# Fitting a minibinder around a tryptophan

A tryptophan on a loop marks this binding site, with an oily stretch of helix to one side and an arginine-bearing loop to the other. The target is a pyridoxamine 5'-phosphate oxidase N-terminal domain-containing protein from Solirubrobacter, and the binder is a 90-residue helical minibinder. Every structure and outcome here is computed, not measured.

Target sequence: MTSLRDLADESFVSLTTFRRSGEGVPTTVWVTADPDGDGLVVMTIDGSGKVKRVRGNPRVTLRPCGRLGKVDDDAPTVEATARVGAFTDRIEQAFKDAYGAEYHVIRGVERLTSDKQRVALHLTAA

Starting binder: GPPKKGSIFPQLLEILENLAADERRIEEIASSEAKKEELARLIAAGAPSLGEELAEEVEKFVDYLRGGRASAAEFRRALLRLIRRMRQLV

Modelled complex:
Amino acid sequence: MTSLRDLADESFVSLTTFRRSGEGVPTTVWVTADPDGDGLVVMTIDGSGKVKRVRGNPRVTLRPCGRLGKVDDDAPTVEATARVGAFTDRIEQAFKDAYGAEYHVIRGVERLTSDKQRVALHLTAA
Amino acid sequence: GPPKKGSIFPQLLEILENLAADERRIEEIASSEAKKEELARLIAAGAPSLGEELAEEVEKFVDYLRGGRASAAEFRRALLRLIRRMRQLV
């Protein structure tokens, strides 16, 4: 049985958030261990669809996936609860440690192309 | 723990899709040689992380950004070509 924290070492996770209709919307995300708790943290941007969906329904599911978002048929599905929070210096450092140079490229592109604030999704076991 | 084997692919795809929907930001970047060059430098730096299957399309996009064109419509088209190629791989 795969626990939520076991996914901290995955490079990529397919995160499913849910519309009001109950329809699941999968997105591929970077993930790391939450420096402030026992769960995981995902970095994203305020105003994104996944953030809007989480604010409406905090239930999420996670499946390990490849860099292109492919989920193997027998990949585990993990249930979790998501909470939107600030993208703190501690969380940023966790992503720098986990993703290295790729983090810096992504932040550079993001700063150039968007006015939106980065936020964190804190994921805890359901 | 040790660094993960990384790829910027999913994060970059999300960022570029958001940019494509942001008319104001597209106009701003298209009209600035400095911003186009900065974007080209970042994309080129990230190219190894995107994988060989995107190498040609990334090169075309970088070449477009450095080609001196200022049209927002042309920038949007180049951006959408890269996004389309990325989506085909997913």

The binder's first helix lies beside that tryptophan, the target's W30. Each round mutates the best design so far and is compared with it.

## Round 1: E14S+L42M

Problem: Does E14S+L42M compromise predicted recognition of the target?

Solution: No, predicted recognition is essentially unaffected. Serine gives up the salt bridge to target K50, while methionine takes over leucine's place against target G108 and V109. The bridge seems dispensable, at least in this pairing. The starting design stays.

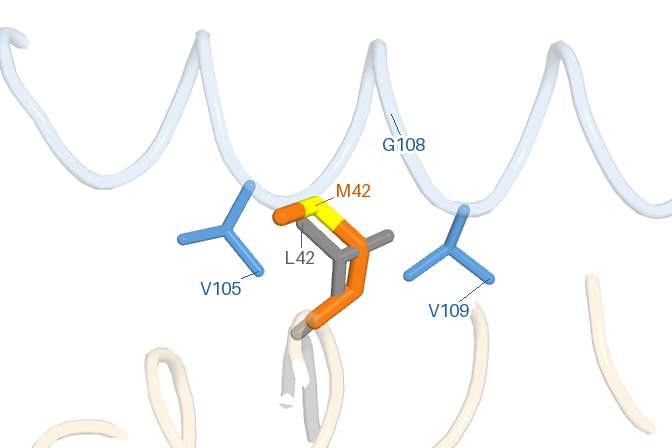
L42M beside target V105, G108 and V109, with the old side chain gray, the new one orange and target residues blue. Only one of the repeated predictions is pictured each time, with dashes for its possible hydrogen bonds; the text counts only contacts that most of the models share.

## Round 2: R24Q+L89A

Problem: Would R24Q+L89A be a step backward for this binder?

Solution: Yes, predicted binding worsens. Neutral glutamine loses the salt bridge to target D115. Alanine, in the last helix, loses leucine's contact with target L68 and only grazes target R67. Binder V90 moves against L68, apparently without making up the difference. Both mutations are dropped.

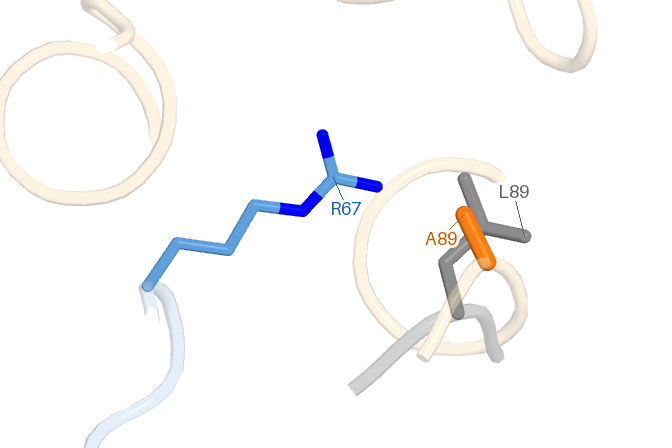
L89A near target R67, with the old binder laid onto the new pose.

## Round 3: L39W

Problem: Identify the impact of L39W on predicted binding strength.

Solution: Predicted strength is about the same. In the third helix, leucine rests against target L112, whereas tryptophan reaches V109 and T113. Binder L12 loses touch with V109, so the bigger ring seems merely to redistribute contacts. Leucine stays.

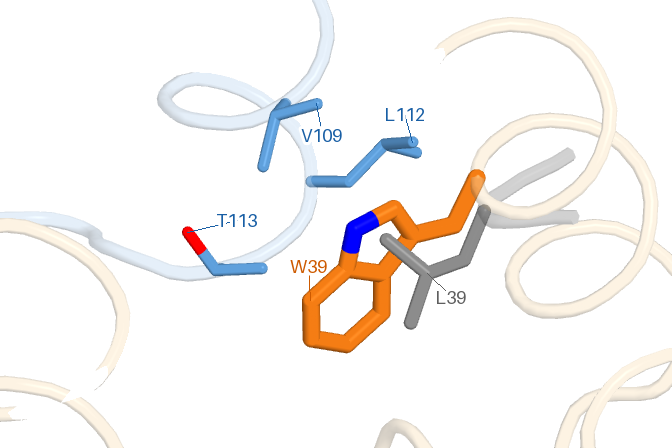
L39W with target V109, L112 and T113.

## Round 4: S7Q

Problem: True or false: S7Q would boost the binder's predicted affinity.

Solution: False; predicted affinity stays level. Just before the first helix, serine touches target F12 and R67 and makes a backbone hydrogen bond to W30. Glutamine keeps only the R67 contact, and the contacts don't explain why this costs so little. Serine stays.

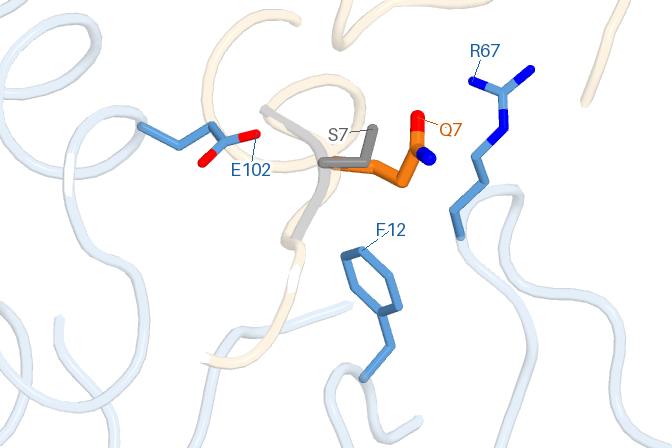
S7Q with target F12, R67 and E102.

## Round 5: G51W

Problem: Does G51W compromise modelled recognition of the target?

Solution: Yes, modelled recognition is compromised. This loop glycine merely skims target R67, while tryptophan leans on both R67 and L68. Elsewhere, binder K4 loses its hydrogen bonds to the target's A8 and E10 backbone, and binder K5 takes over at A8. The bulk may shift the binder or strain a loop that suits glycine. The mutation is dropped.

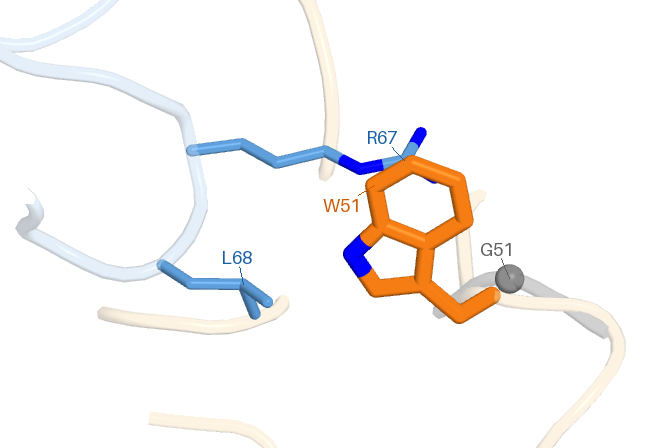
G51W with target R67 and L68.

## Round 6: I8Y+E14Y

Problem: Would I8Y+E14Y be a step backward?

Solution: Yes, predicted binding worsens sharply. Binder Y8 keeps isoleucine's contacts with target E102 and I106 and adds W30 and V105. Binder Y14 trades the salt bridge to target K50 for glancing contacts with I45, S48 and K50. The rings may crowd the first helix, though neither can be blamed alone. Neither is kept.

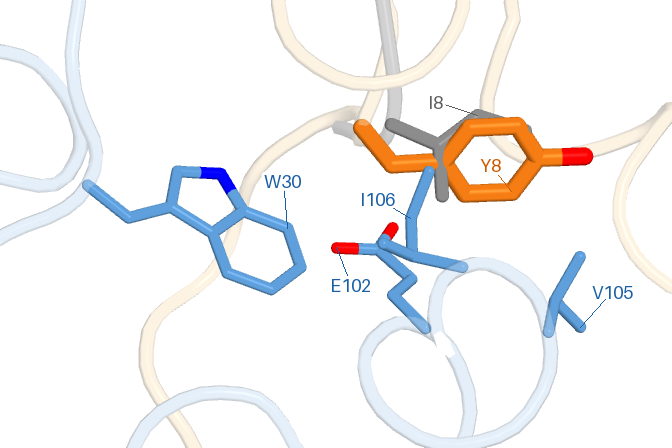
I8Y with target W30, E102, V105 and I106.

## Round 7: E53Q

Problem: Identify the impact of E53Q on computed binding strength.

Solution: Computed strength hardly moves. Removing this charge from the fourth helix reduces a salt bridge with target R67 to a passing touch. Such bridges can be worth little when water competes for both partners, which may apply here. Glutamate stays.

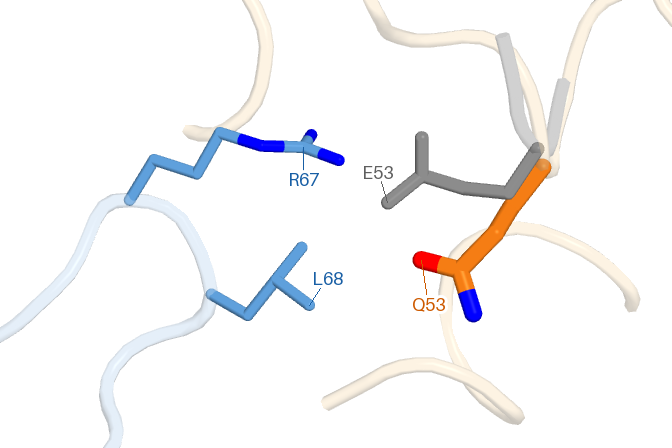
E53Q with target R67 and L68.

## Round 8: K5R+L50M

Problem: True or false: K5R+L50M would raise predicted affinity.

Solution: False; predicted affinity holds steady. Arginine keeps lysine's backbone hydrogen bond to target S11. Methionine, ending the third helix, loses leucine's backbone hydrogen bond to target R67, with no evident net cost. The pair is not carried forward.

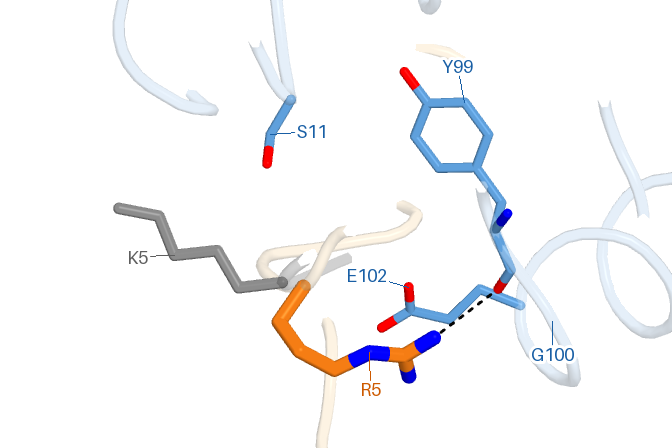
K5R with target S11, Y99, G100 and E102.

## Round 9: F9L+G51L

Problem: Does F9L+G51L compromise predicted recognition?

Solution: Yes, predicted recognition suffers. Leucine at position 9 loses phenylalanine's contact with target L68, and leucine at 51 only brushes target R67. Binder S7 and L50 also lose their backbone hydrogen bonds to the target. The result fits a preference for glycine at 51, but the missing ring could matter too. Both mutations are dropped.

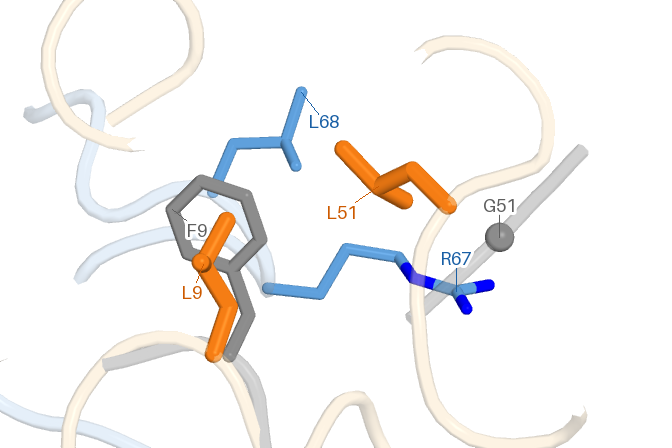
F9L+G51L with target R67 and L68.

## Round 10: L19F+R24Q

Problem: Would L19F+R24Q be a step backward?

Solution: No, it is a predicted step forward. At the end of the first helix, phenylalanine replaces leucine against target T113, perhaps covering it more fully. Glutamine again gives up the salt bridge to target D115, and binder I29 shifts from target T113 to L112. Neither mutation is isolated, but R24Q's presence here makes L89A the likelier culprit in round 2. This becomes the best design so far.

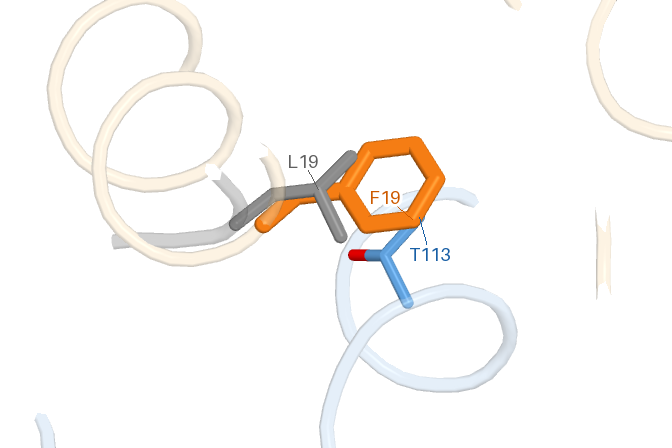
L19F with target T113.

## Round 11: K5S

Problem: Identify the impact of K5S on predicted binding strength.

Solution: Predicted strength is effectively unchanged. Serine makes the same backbone hydrogen bond to target S11 as lysine and arginine, suggesting that the main chain does the work at this loop position. Lysine stays.

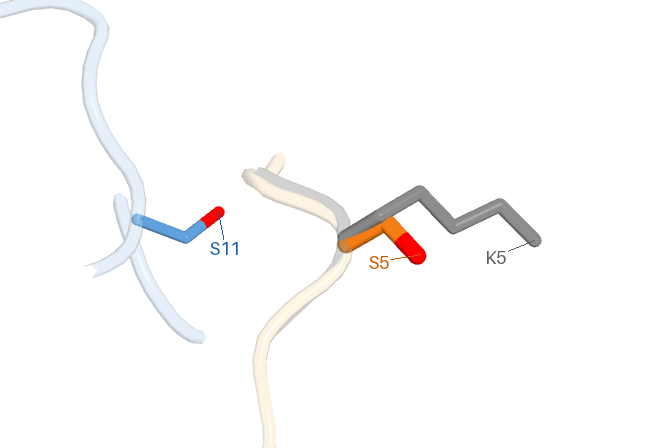
K5S with target S11.

## Round 12: Q11E

Problem: True or false: Q11E would boost predicted affinity.

Solution: True, predicted affinity goes up. Glutamate keeps glutamine's contacts with target W30 and I106 and adds a hydrogen bond to the W30 backbone. A carboxylate is a strong acceptor for a backbone NH, so it plausibly anchors the first helix with little change in shape. Q11E joins L19F+R24Q in the best design so far.

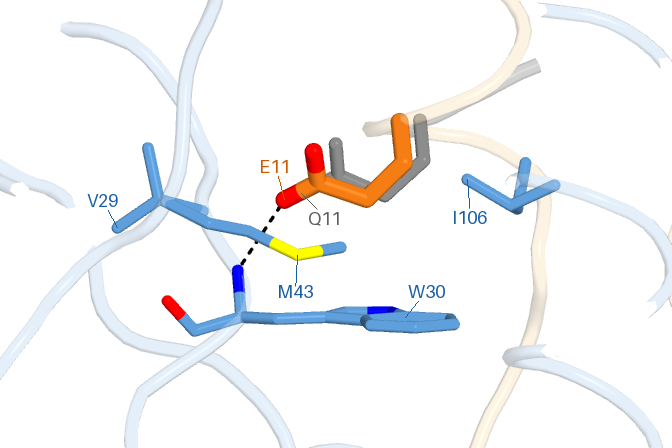
Q11E with target V29, W30, M43 and I106.

## Round 13: F9Y+G46V

Problem: Does F9Y+G46V compromise modelled recognition?

Solution: Yes, modelled recognition is badly compromised. Tyrosine still meets target L68, and valine, in the third helix, presses against target V105, which glycine only skimmed. The contacts don't explain the drop, though a poorly accommodated hydroxyl or crowding between helices could. Both mutations are dropped.

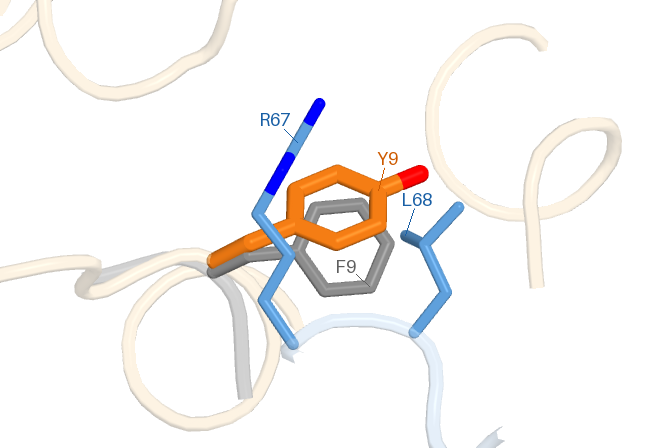
F9Y with target R67 and L68.

## Round 14: L16P+L42F

Problem: Would L16P+L42F be a step backward?

Solution: Yes, predicted binding is far worse. Binder L16 lightly touches target V109, and binder L42 sits against G108 and V109, but the variant cannot be placed reliably enough to read new contacts. Proline may disrupt the first helix, or the rigid ring may not fit where flexible methionine does. Neither is kept.

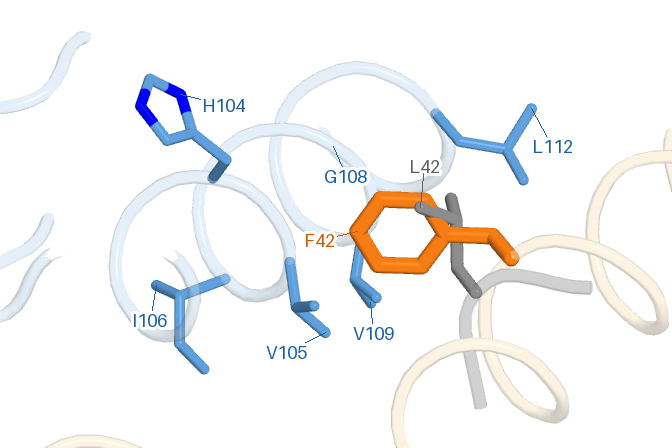
L42F near target V105, G108, V109 and L112, with the variant laid onto the earlier design's pose.

## Round 15: I8A

Problem: Identify the impact of I8A on computed binding strength.

Solution: Computed strength stays roughly the same. Alanine has only faint contact with target E102 and I106, where isoleucine sits snugly. Meanwhile, binder E11 gains a salt bridge to target R118 and binder L39 reaches target V109, possibly offsetting the loss. Isoleucine stays.

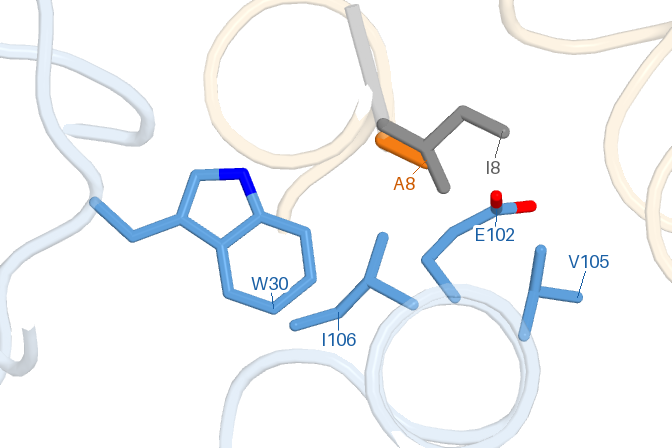
I8A with target W30, E102, V105 and I106.

## Round 16: E14M+S49A

Problem: True or false: E14M+S49A would improve predicted affinity.

Solution: False; predicted affinity falls steeply. Methionine swaps the salt bridge to target K50 for contact with I45. Alanine still touches target E102 but lacks the hydroxyl to hydrogen-bond with it. Since round 1 tolerates losing the bridge, suspicion falls on the missing hydroxyl or on a greasy side chain at 14. Both mutations are dropped.

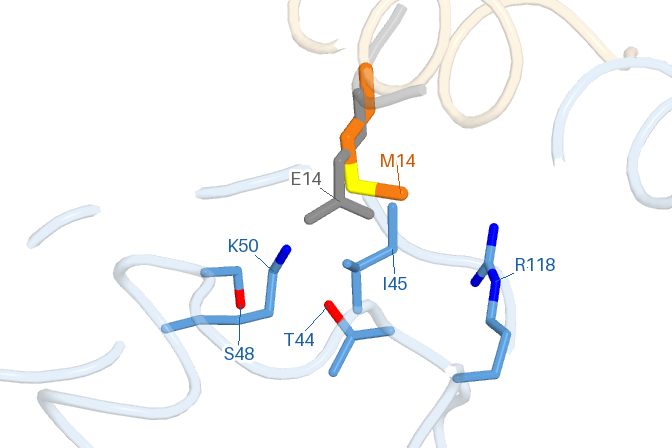
E14M with target T44, I45, S48, K50 and R118.

## Round 17: S7A

Problem: Does S7A compromise predicted recognition?

Solution: Yes, predicted recognition is weaker. Alanine keeps the target F12 contact and the backbone hydrogen bond to W30, but leaves R67 for Y99 and E102. Binder K5 also loses its bond to target S11. Serine and the tolerated glutamine are both polar and both touch R67, which may help position this loop. Serine stays.

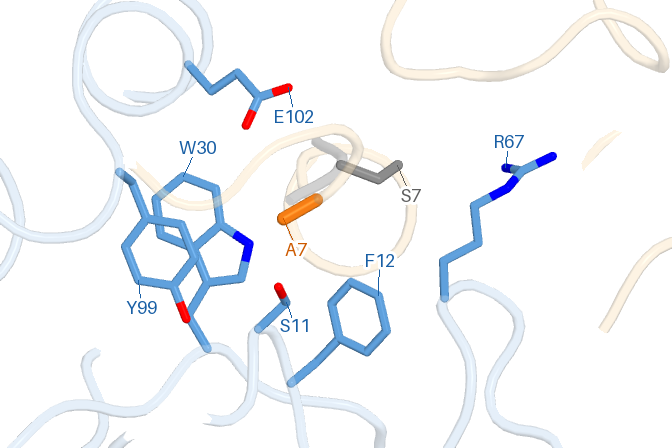
S7A with target S11, F12, W30, R67, Y99 and E102.

## Round 18: D22N

Problem: Would D22N be a step backward?

Solution: No, in the predictions it is more like standing still. This loop aspartate has no lasting target contact, while asparagine hydrogen-bonds to target D115. A bond at the rim may gain little over one to water. Aspartate stays.

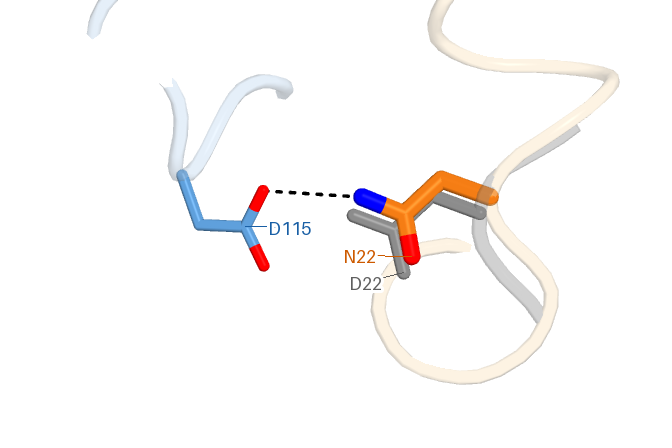
D22N with target D115.

## Round 19: N18Q

Problem: Identify the impact of N18Q on predicted binding strength.

Solution: Predicted strength is largely unaffected. The longer glutamine reaches from the first helix to rest on target I45, which asparagine only grazes. The added contact is probably too small to matter, and asparagine stays.

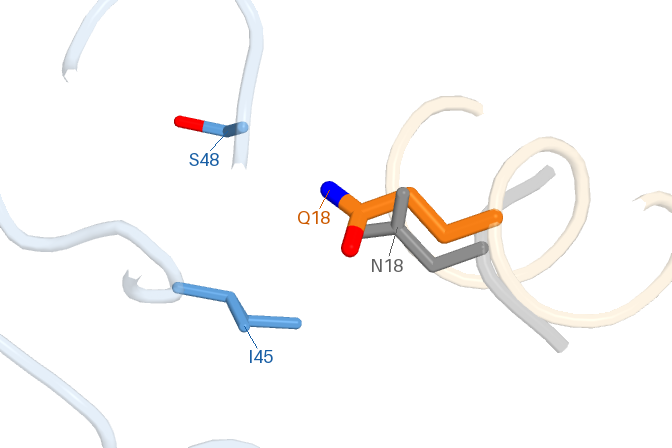
N18Q with target I45 and S48.

## The final design

The best design overall carries Q11E+L19F+R24Q. It is predicted to bind better than the starting design, and its interface is modelled with confidence.

Final binder: GPPKKGSIFPELLEILENFAADEQRIEEIASSEAKKEELARLIAAGAPSLGEELAEEVEKFVDYLRGGRASAAEFRRALLRLIRRMRQLV

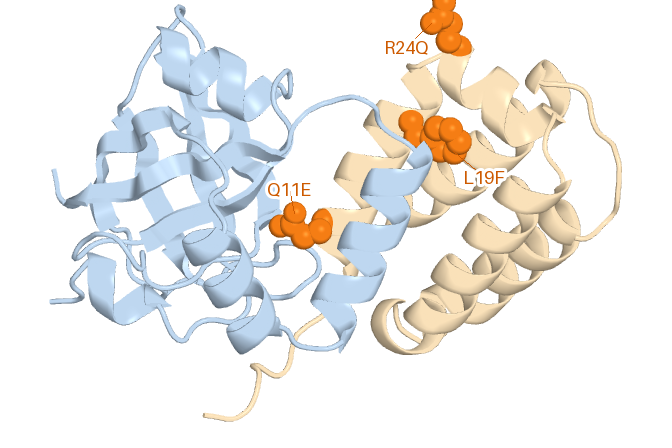
The final complex, with the target pale blue, the binder pale orange and side chains that differ from the start as orange spheres.

## What this target wants from a binder

At the center, the predictions favor glutamate at binder position 11, accepting a hydrogen bond from the target's W30 backbone. Nearby, they favor a polar residue at 7 and a loop that leaves binder K4 bonded to the target's backbone.

Along the target helix from I106 to T113, the modelled interface rests on hydrophobic side chains at binder positions 12, 15, 19, 29, 39 and 42, with phenylalanine at 19 favored together with glutamine at 24. Binder F9 and L89 cover target L68, and binder S49 hydrogen-bonds to target E102. These look worth keeping, though each is changed only alongside another mutation.

The predictions are forgiving about the side chain at 5, alanine at 8 and the salt bridge from 53, and they give no reward for extra contacts from 18 or 22. They disfavor bulk at 51 and alanine at 7. With less certainty about which mutation is responsible, they also warn against tyrosine at 8 or 9, large hydrophobic residues at 14, proline at 16, phenylalanine at 42 and valine at 46.